# Reshaping a minibinder against a Propionibacteriales cupin domain

The starting design is a 70-residue minibinder that lays a strand alongside a loop of its target, a cupin domain from Propionibacteriales, and tucks its C-terminal tail into a pocket.

Target: MSEPVRVIREVELVASDPTSGMLRKKAFELPILWAGKVETQPGAISGWHHHDRNETSLYVVSGILRLEFDGGDGYLDAVAGDFIHVPAFTIHRESNPGDEPSVAVIAGPAAASPPSTSRTFPADQGPRRRV

Starting binder: MEEAEYTRYEFRGRSFYLDEDYNILVSSEGSYYWAVRYENGRWVFEDGTEFDDPRDAIEYAAENPKAAFI

This is the structural model for those sequences.
């Protein structure tokens, strides 16, 4: 059965709780595709993270979005009109080095799953306490 | 040791894993994972806080989350 074409109005976007001066507003989320907007306040910086096997693309609507990533030197800045591709498994972080909010559209697959690789936590490590 | 080993911890509504480099992966929305780095035998947070026990690091991560949005 085919699904209808939808227009998601901006008032319908589902906002995350703001964290570290960053806010994600989700338009839709399907196993093969999600899309939304991310607003990053001046000076805000994310944690180091990756998306496992899920690749993402972004388009910068306004402001500056800075990307740092494992295996790279320094950083890359994206400005209005630029696209960003985040490859699978690439640990990265984003920040806004500018003086105005950074707004970007983000899309990619979002199938939930455990991480593709993991180790067992060591059961034989005893509790550690500071005195 | 005969204690069961765990591939996943659940704490305060988040799942926690170790990756191949011993970083602690903290689940976020979707398949996004905040990576708490493992360096020189310790889990190191960006504020400089360190732990040599993964359970202490997990508790701290759950109480001091970082954004993993992009």
């Amino acid at each position: 059965m085919s699904e209808p074409v939808r227009v998601i109005r901006e008032v319908e976007l589902v906002a995350s709780d703001p964290t570290s001066g960053m806010l994600r507003k989700k338009a839709f989320e399907l196993p093969i595709l999600w899309a939304g907007k991310v607003e990053t306040q001046p000076g805000a910086i994310s944690g180091w993270h990756h998306h496992d096997r899920n690749e993402t693309s972004l388009y910068v609507v306004s402001g500056i979005l800075r990307l740092e990533f494992d295996g790279g030197d320094g950083y890359l800045d994206a400005v209005a009109g630029d696209f960003i591709h985040v490859p699978a498994f690439t640990i990265h972080r984003e920040s806004n080095p500018g003086d105005e909010p950074s707004v970007a559209v983000i899309a990619g697959p979002a199938a939930a799953s455990p991480p593709s690789t993991s180790r067992t936590f060591p059961a034989d490590q005893g509790p550690r306490r500071r005195v | 040791m005969e204690e069961a080993e765990y591939t996943r911890y659940e704490f305060r509504g988040r799942s926690f894993y170790l990756d191949e480099d011993y970083n602690i992966l903290v689940s976020s929305e979707g398949s996004y994972y905040w990576a708490v780095r493992y360096e020189n035998g310790r889990w190191v947070f960006e504020d400089g806080t360190e732990f040599d026990d993964p359970r202490d690091a997990i508790e701290y991560a759950a109480e001091n989350p970082k954004a993993a949005f992009i």

The binder's Tyr33 and Ala35 pair with the backbone of target His50 and Trp48. Its last residue, Ile70, rests against target Val38, Leu58 and Leu65, while binder Tyr9, Leu18, Pro54 and Ile58 gather around target Phe121.

All structures and binding outcomes here come from a prediction model, not from experiments. Each step makes several replacements in the binder and is compared with the parent sequence, the best design so far.

## Step 1: Leu18→Val/Glu46→Asp/Asp56→Ser

Predicted affinity decreases. Binder Leu18 pairs with the backbone of target Arg119 and packs against Phe121; the shorter, β-branched valine does neither, and the pose shifts. The other positions have little or no target contact, making position 18 the likeliest cause.

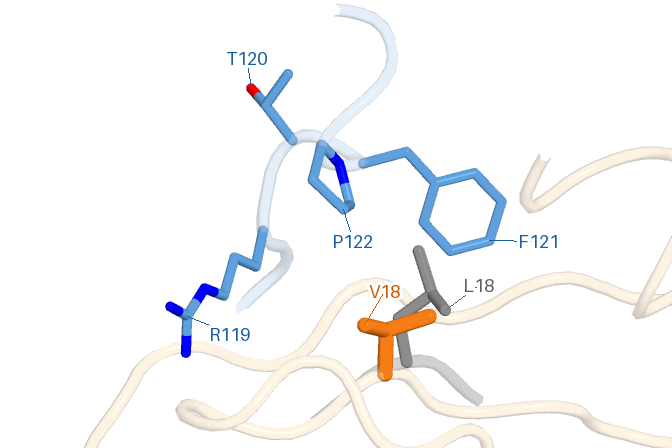
Leu18→Val near target Arg119 and Phe121, with the old side chain gray, the new one orange and target residues blue. Each close-up shows one of several predicted models, with close polar atoms joined by dashes; the text counts only contacts that most of the models share.

## Step 2: Asp52→Ala/Ala68→Gln/Phe69→Gln

This variant scores below the parent sequence. Binder Ala52 cannot keep the salt bridge to target Arg128. In a shifted pose, both glutamines lose the tail's backbone hydrogen bonds to target Arg24, and Gln69 only grazes target Thr19 and Ser20.

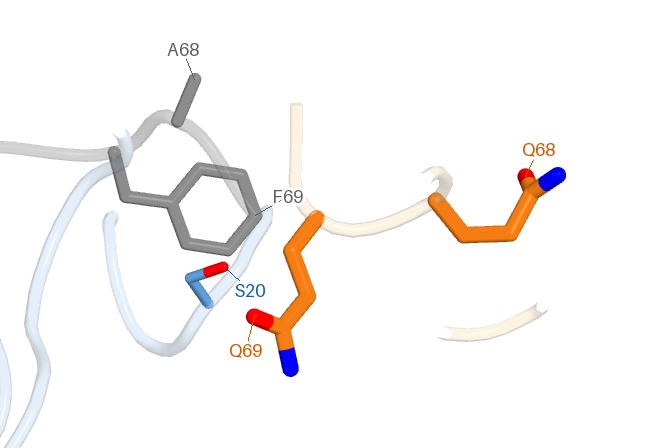
Phe69→Gln/Ala68→Gln near target Ser20, with the old binder laid onto the new pose.

## Step 3: Tyr6→Asp/Glu46→Ala/Lys66→Arg/Ala68→Val

Predicted affinity decreases sharply, and the model cannot place the binder reliably. In the parent, Tyr6 pairs with the backbone of target Phe121, and Ala68 sits against target His49. Either contact could be disturbed, but the cause is unresolved.

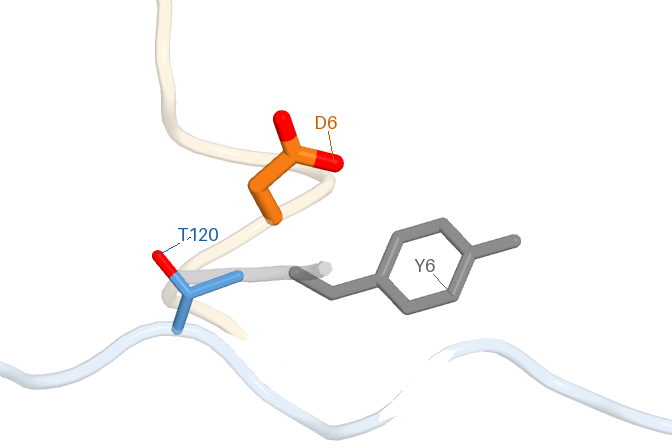
Tyr6→Asp beside target Thr120.

## Step 4: Ser31→Tyr/Arg37→Phe/Glu46→Asp/Phe69→Ser

The result is expected to be a much weaker binder, with no dependable pose. Binder Ser31 normally hydrogen-bonds to the backbone of target Ala111 and Ser113, where a tyrosine may not fit. Phenylalanine also cannot reproduce binder Arg37's salt bridge to target Asp70.

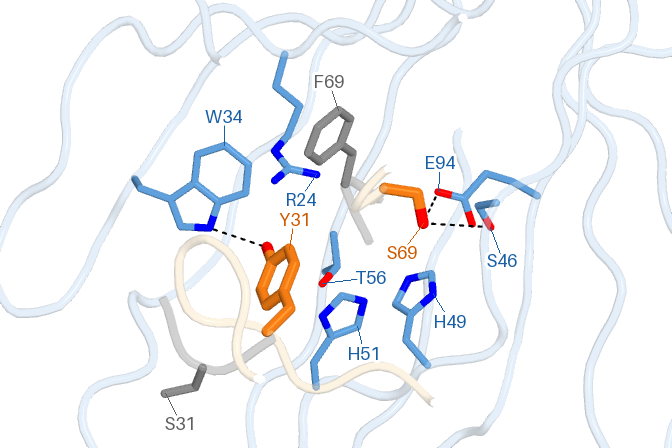
Phe69→Ser/Ser31→Tyr with target Arg24, His49, His51 and Glu94.

## Step 5: Ser31→Asp/Ala35→Tyr/Arg37→Lys/Pro54→Val

These replacements are expected to reduce affinity greatly, leaving the binding mode uncertain. Aspartate lacks the hydroxyl that binder Ser31 offers the target backbone, and a bulky Tyr35 might crowd the pairing with target Trp48.

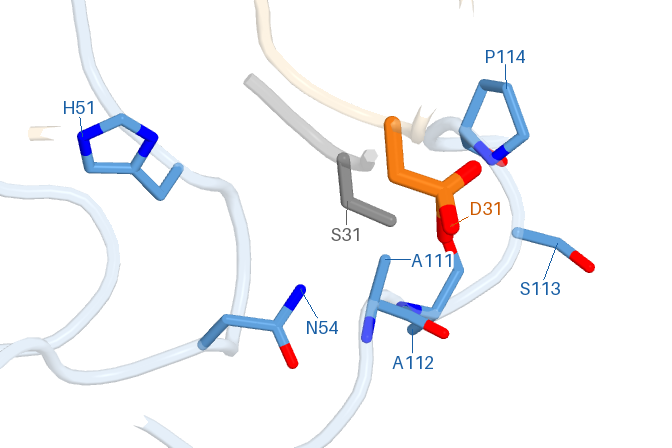
Ser31→Asp near target Ala111, Ala112 and Ser113.

## Step 6: Leu18→Phe/Glu20→Lys/Tyr22→Ser/Tyr32→Val

The design scores far below the parent, and no convincing complex emerges. Binder Leu18, Glu20 and Tyr22 all meet target Arg119, so a lysine there may be repelled. Valine also removes the binder ring that leans on target His51.

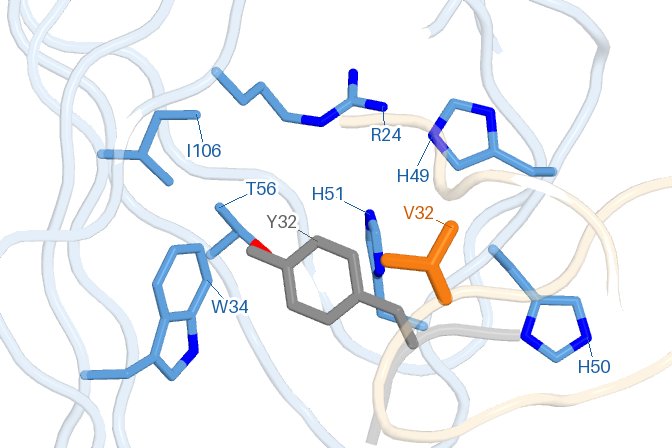
Tyr32→Val with target Arg24, His49 and His51.

## Step 7: Tyr32→Ala/Glu46→Phe/Ala68→Ser/Phe69→Glu

A large decrease in predicted affinity follows, without a trustworthy pose. The binder gives up its aromatic contact with target His51 and puts a charge where Phe69 packs against target Met22 and Leu23. Both plausibly cost it.

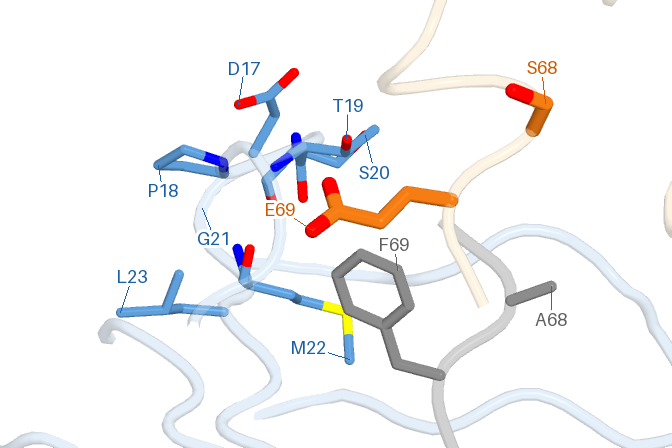
Phe69→Glu/Ala68→Ser near target Met22 and Leu23, with the variant laid onto the parent's pose.

## Step 8: Glu5→Gln/Glu20→Leu/Arg55→Tyr/Ile70→Leu

This set scores well below the parent and does not dock with confidence. Binder Ile70 combines hydrophobic packing with backbone hydrogen bonds to target His49, His51, His92 and Glu94. Leucine's different branching might upset that fit, though the other replacements also alter contacting residues.

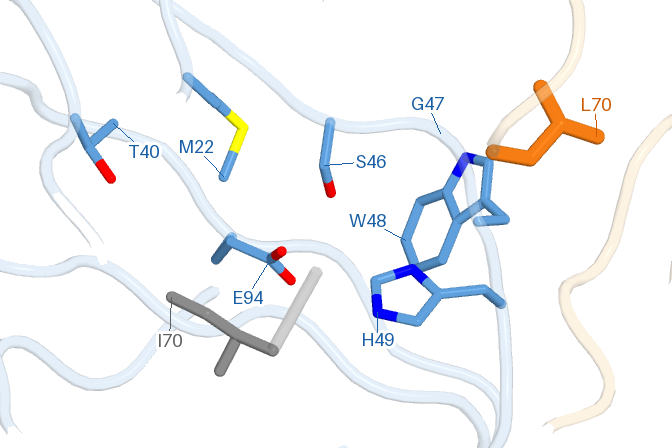
Ile70→Leu near target His49 and Glu94, with the variant laid onto the parent's pose.

## Step 9: Ala4→Glu/Ala35→Val/Ala67→Pro

Predicted affinity increases, and this becomes the parent sequence. Binder Val35 keeps the backbone pairing with target Trp48 and adds packing against Trp48, His49 and Ile91, suggesting room for a modestly larger side chain.

Binder Pro67 still pairs with target Gly47, now packs against Ser20 as well as Met22, and may stiffen the tail. Binder Glu4 makes no lasting contact. The individual contributions cannot be separated.

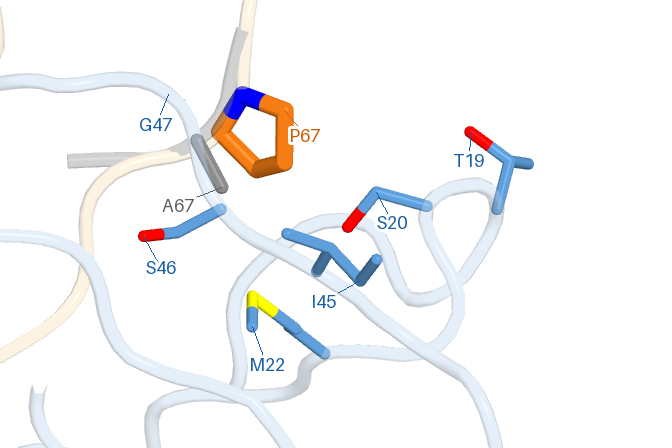
Ala67→Pro with target Ser20, Met22 and Gly47.

## Step 10: Tyr22→Leu/Leu25→Ile/Phe69→Leu/Ile70→Val

These conservative replacements are expected to reduce affinity. Binder Val70 no longer reaches target Val38 or Leu65 and loses the hydrogen bond to His49, while binder Ile25 lets go of target His50. Binder Leu69 picks up target Val38, apparently without making up the difference.

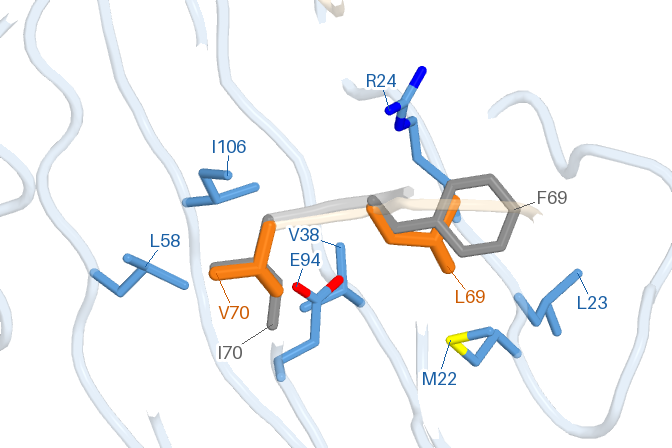
Ile70→Val/Phe69→Leu with target Met22, Val38, Leu58 and Glu94.

## Step 11: Glu3→Leu/Glu46→Asp/Lys66→Leu/Ala68→Met

The variant scores above the parent and takes its place. Binder Asp46 trades a salt bridge with target Arg93 for a hydrogen bond to the backbone of Trp48. Binder Leu66 and Met68 keep their predecessors' partners, target Gly47 and His49, and Leu3 stays off the interface. Better hydrophobic cover is possible, but the contacts do not clearly explain the gain.

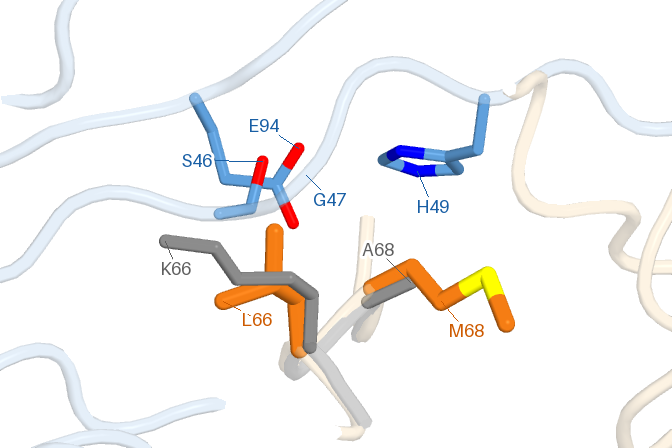
Ala68→Met/Lys66→Leu beside target Gly47 and His49.

## Step 12: Tyr22→Lys/Ser31→Asn/Arg37→Met/Arg55→Leu

Predicted affinity decreases steeply, and the pose is uncertain. Removing the binder's arginines sacrifices salt bridges to target Asp70 and Asp124. Binder Lys22 also brings positive charge to where the tyrosine packs against target Arg119.

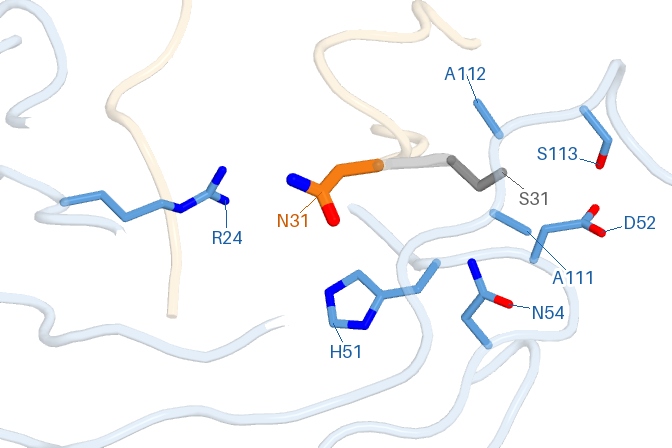
Ser31→Asn near target Ala111 and Ser113, with the variant laid onto the parent's pose.

## Step 13: Glu2→Asp/Glu5→Asp/Trp43→Phe/Phe69→Ala

This design is expected to be a stronger binder and is carried forward. Only position 69 touches the target. Alanine keeps target Met22, Arg24 and the backbone hydrogen bond to Glu94, but gives up Leu23, Val38 and the hydrogen bond to Arg24. The ring is evidently dispensable, although these losses do not explain the improvement, and the other replacements may contribute.

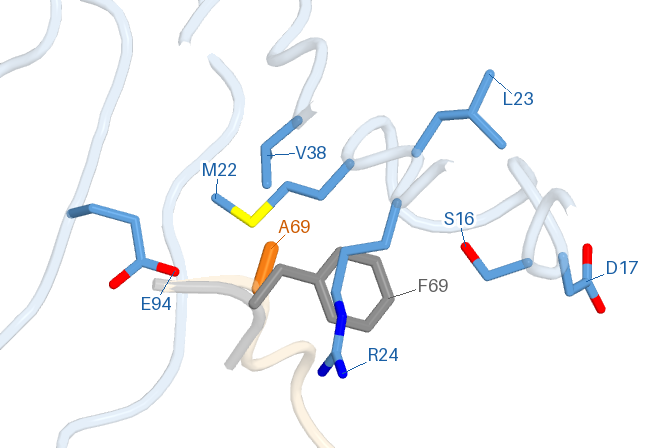
Phe69→Ala with target Met22, Arg24 and Glu94.

## Step 14: Leu18→Val/Glu20→Lys/Trp34→Gln/Met68→Pro

The variant scores far below its parent, with no reliable placement. Binder Leu18's fit against target Arg119 and Phe121 is again at risk. Proline at 68 removes the methionine lying against target His49 and may bend the tail unfavorably.

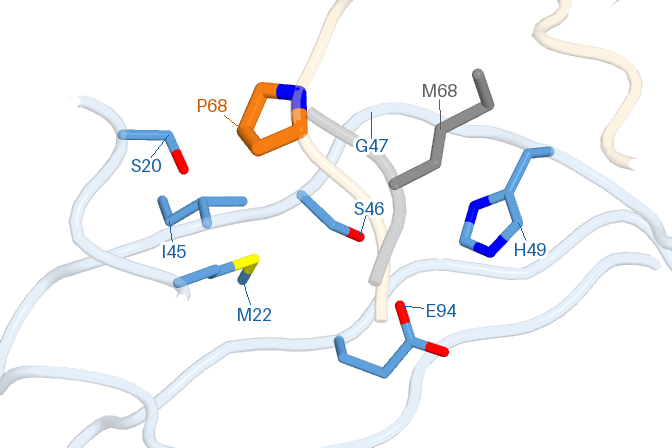
Met68→Pro near target Gly47, His49 and Glu94.

## Step 15: Phe16→Trp/Leu18→Met/Arg55→Gly

A much weaker binder is predicted, in a shifted pose. Binder Met18 holds neither target Arg119 nor Phe121, and Trp16 makes no steady contact. Binder Gly55 loses the arginine's hold on target Asp124 and may also loosen its own helix.

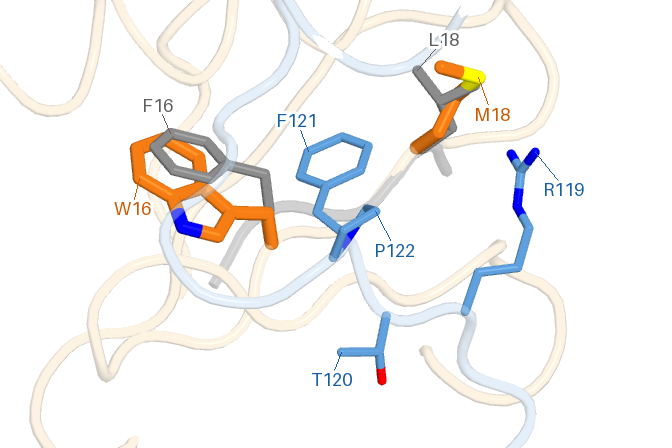
Leu18→Met/Phe16→Trp near target Arg119 and Phe121.

## Step 16: Tyr6→Gly/Asp53→Lys/Leu66→Phe/Ile70→Lys

Predicted affinity decreases greatly as the binder shifts. Its Lys70 leaves the pocket and merely brushes target Gly43 and Ile45, consistent with a charge being unwelcome among Val38, Leu58 and Leu65. Binder Phe66 loses target Gly47, and Gly6 no longer pairs with target Phe121.

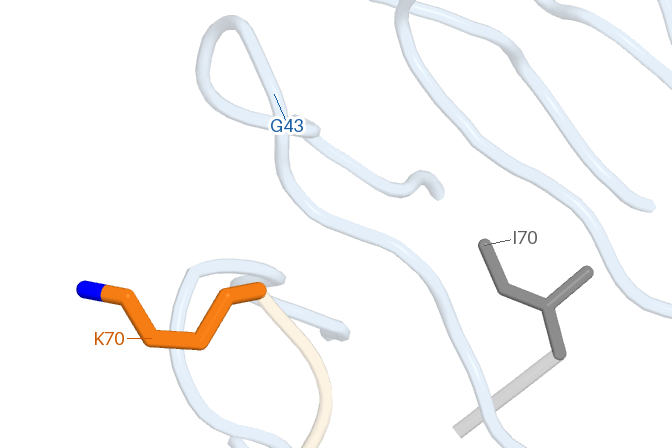
Ile70→Lys near target Gly43, with the old binder laid onto the new pose.

## Step 17: Leu18→Tyr/Gly30→Ser/Trp34→Leu/Asp46→Phe

This combination is expected to reduce affinity substantially and yields no credible pose. Binder positions 30, 34 and 46 only skim the target. Suspicion therefore falls on losing Leu18's fit beside target Phe121, though the binder's own fold could also suffer.

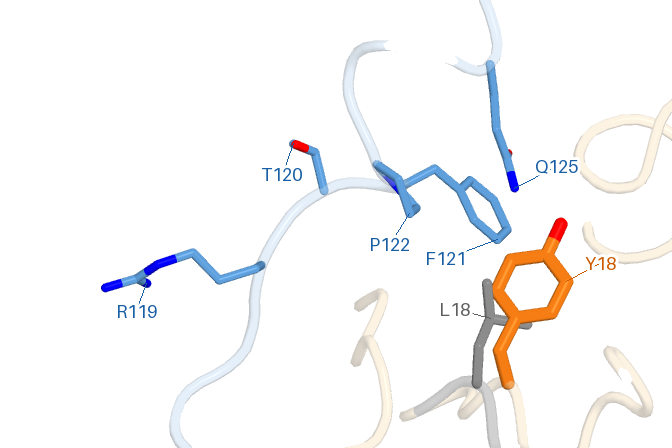
Leu18→Tyr near target Arg119, Phe121 and Pro122.

## Step 18: Leu18→Ala/Asp19→Asn/Tyr32→Asp

The design scores far below the parent, and its pose moves. Binder Ala18 loses target Arg119 and Phe121, and Asn19 makes no lasting contact. Binder Asp32 hydrogen-bonds to target His51 but gives up the tyrosine's broad packing against Arg24, His49 and His51.

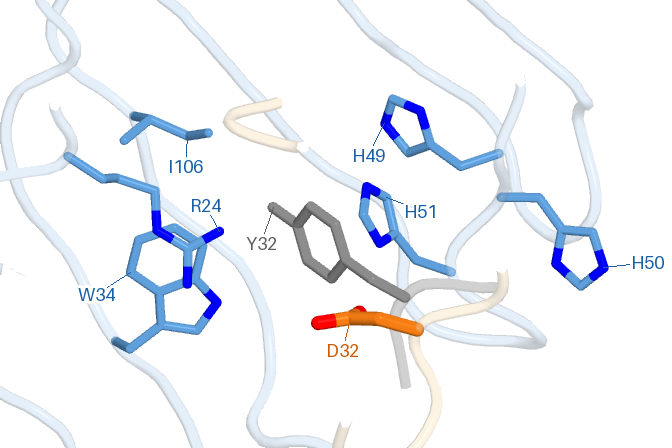
Tyr32→Asp with target Arg24, His49 and His51.

## What this target wants

The best design comes from step 13 and combines the replacements of steps 9, 11 and 13. It has a confidently modelled interface and is expected to be a much stronger binder than the start.

Final binder: MDLEDYTRYEFRGRSFYLDEDYNILVSSEGSYYWVVRYENGRFVFDDGTEFDDPRDAIEYAAENPLPMAI

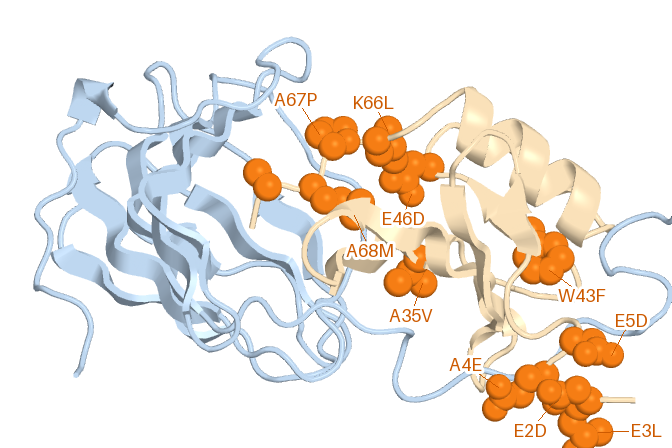
The final complex, with the target pale blue, the binder pale orange and side chains that differ from the start as orange spheres.

The predictions favor keeping the binder's Ile70 in the target's Val38/Leu58/Leu65 pocket and its Leu18 against target Arg119 and Phe121. Every variant that changes either scores lower, even with a similar side chain, although always alongside other replacements.

Along the binder strand that pairs with target Trp48 and His50, they favor a small hydroxyl at 31, tyrosines at 32 and 33, and a compact valine at 35, followed by Arg37 facing target Asp70. The preferred tail is nonpolar: Leu66, Pro67, Met68 and a small Ala69 leading into Ile70.

The replacements to avoid, by these predictions, are charged or polar side chains in the last tail positions, larger residues at binder position 31, loss of the ring at 32, and lysines facing target Arg119.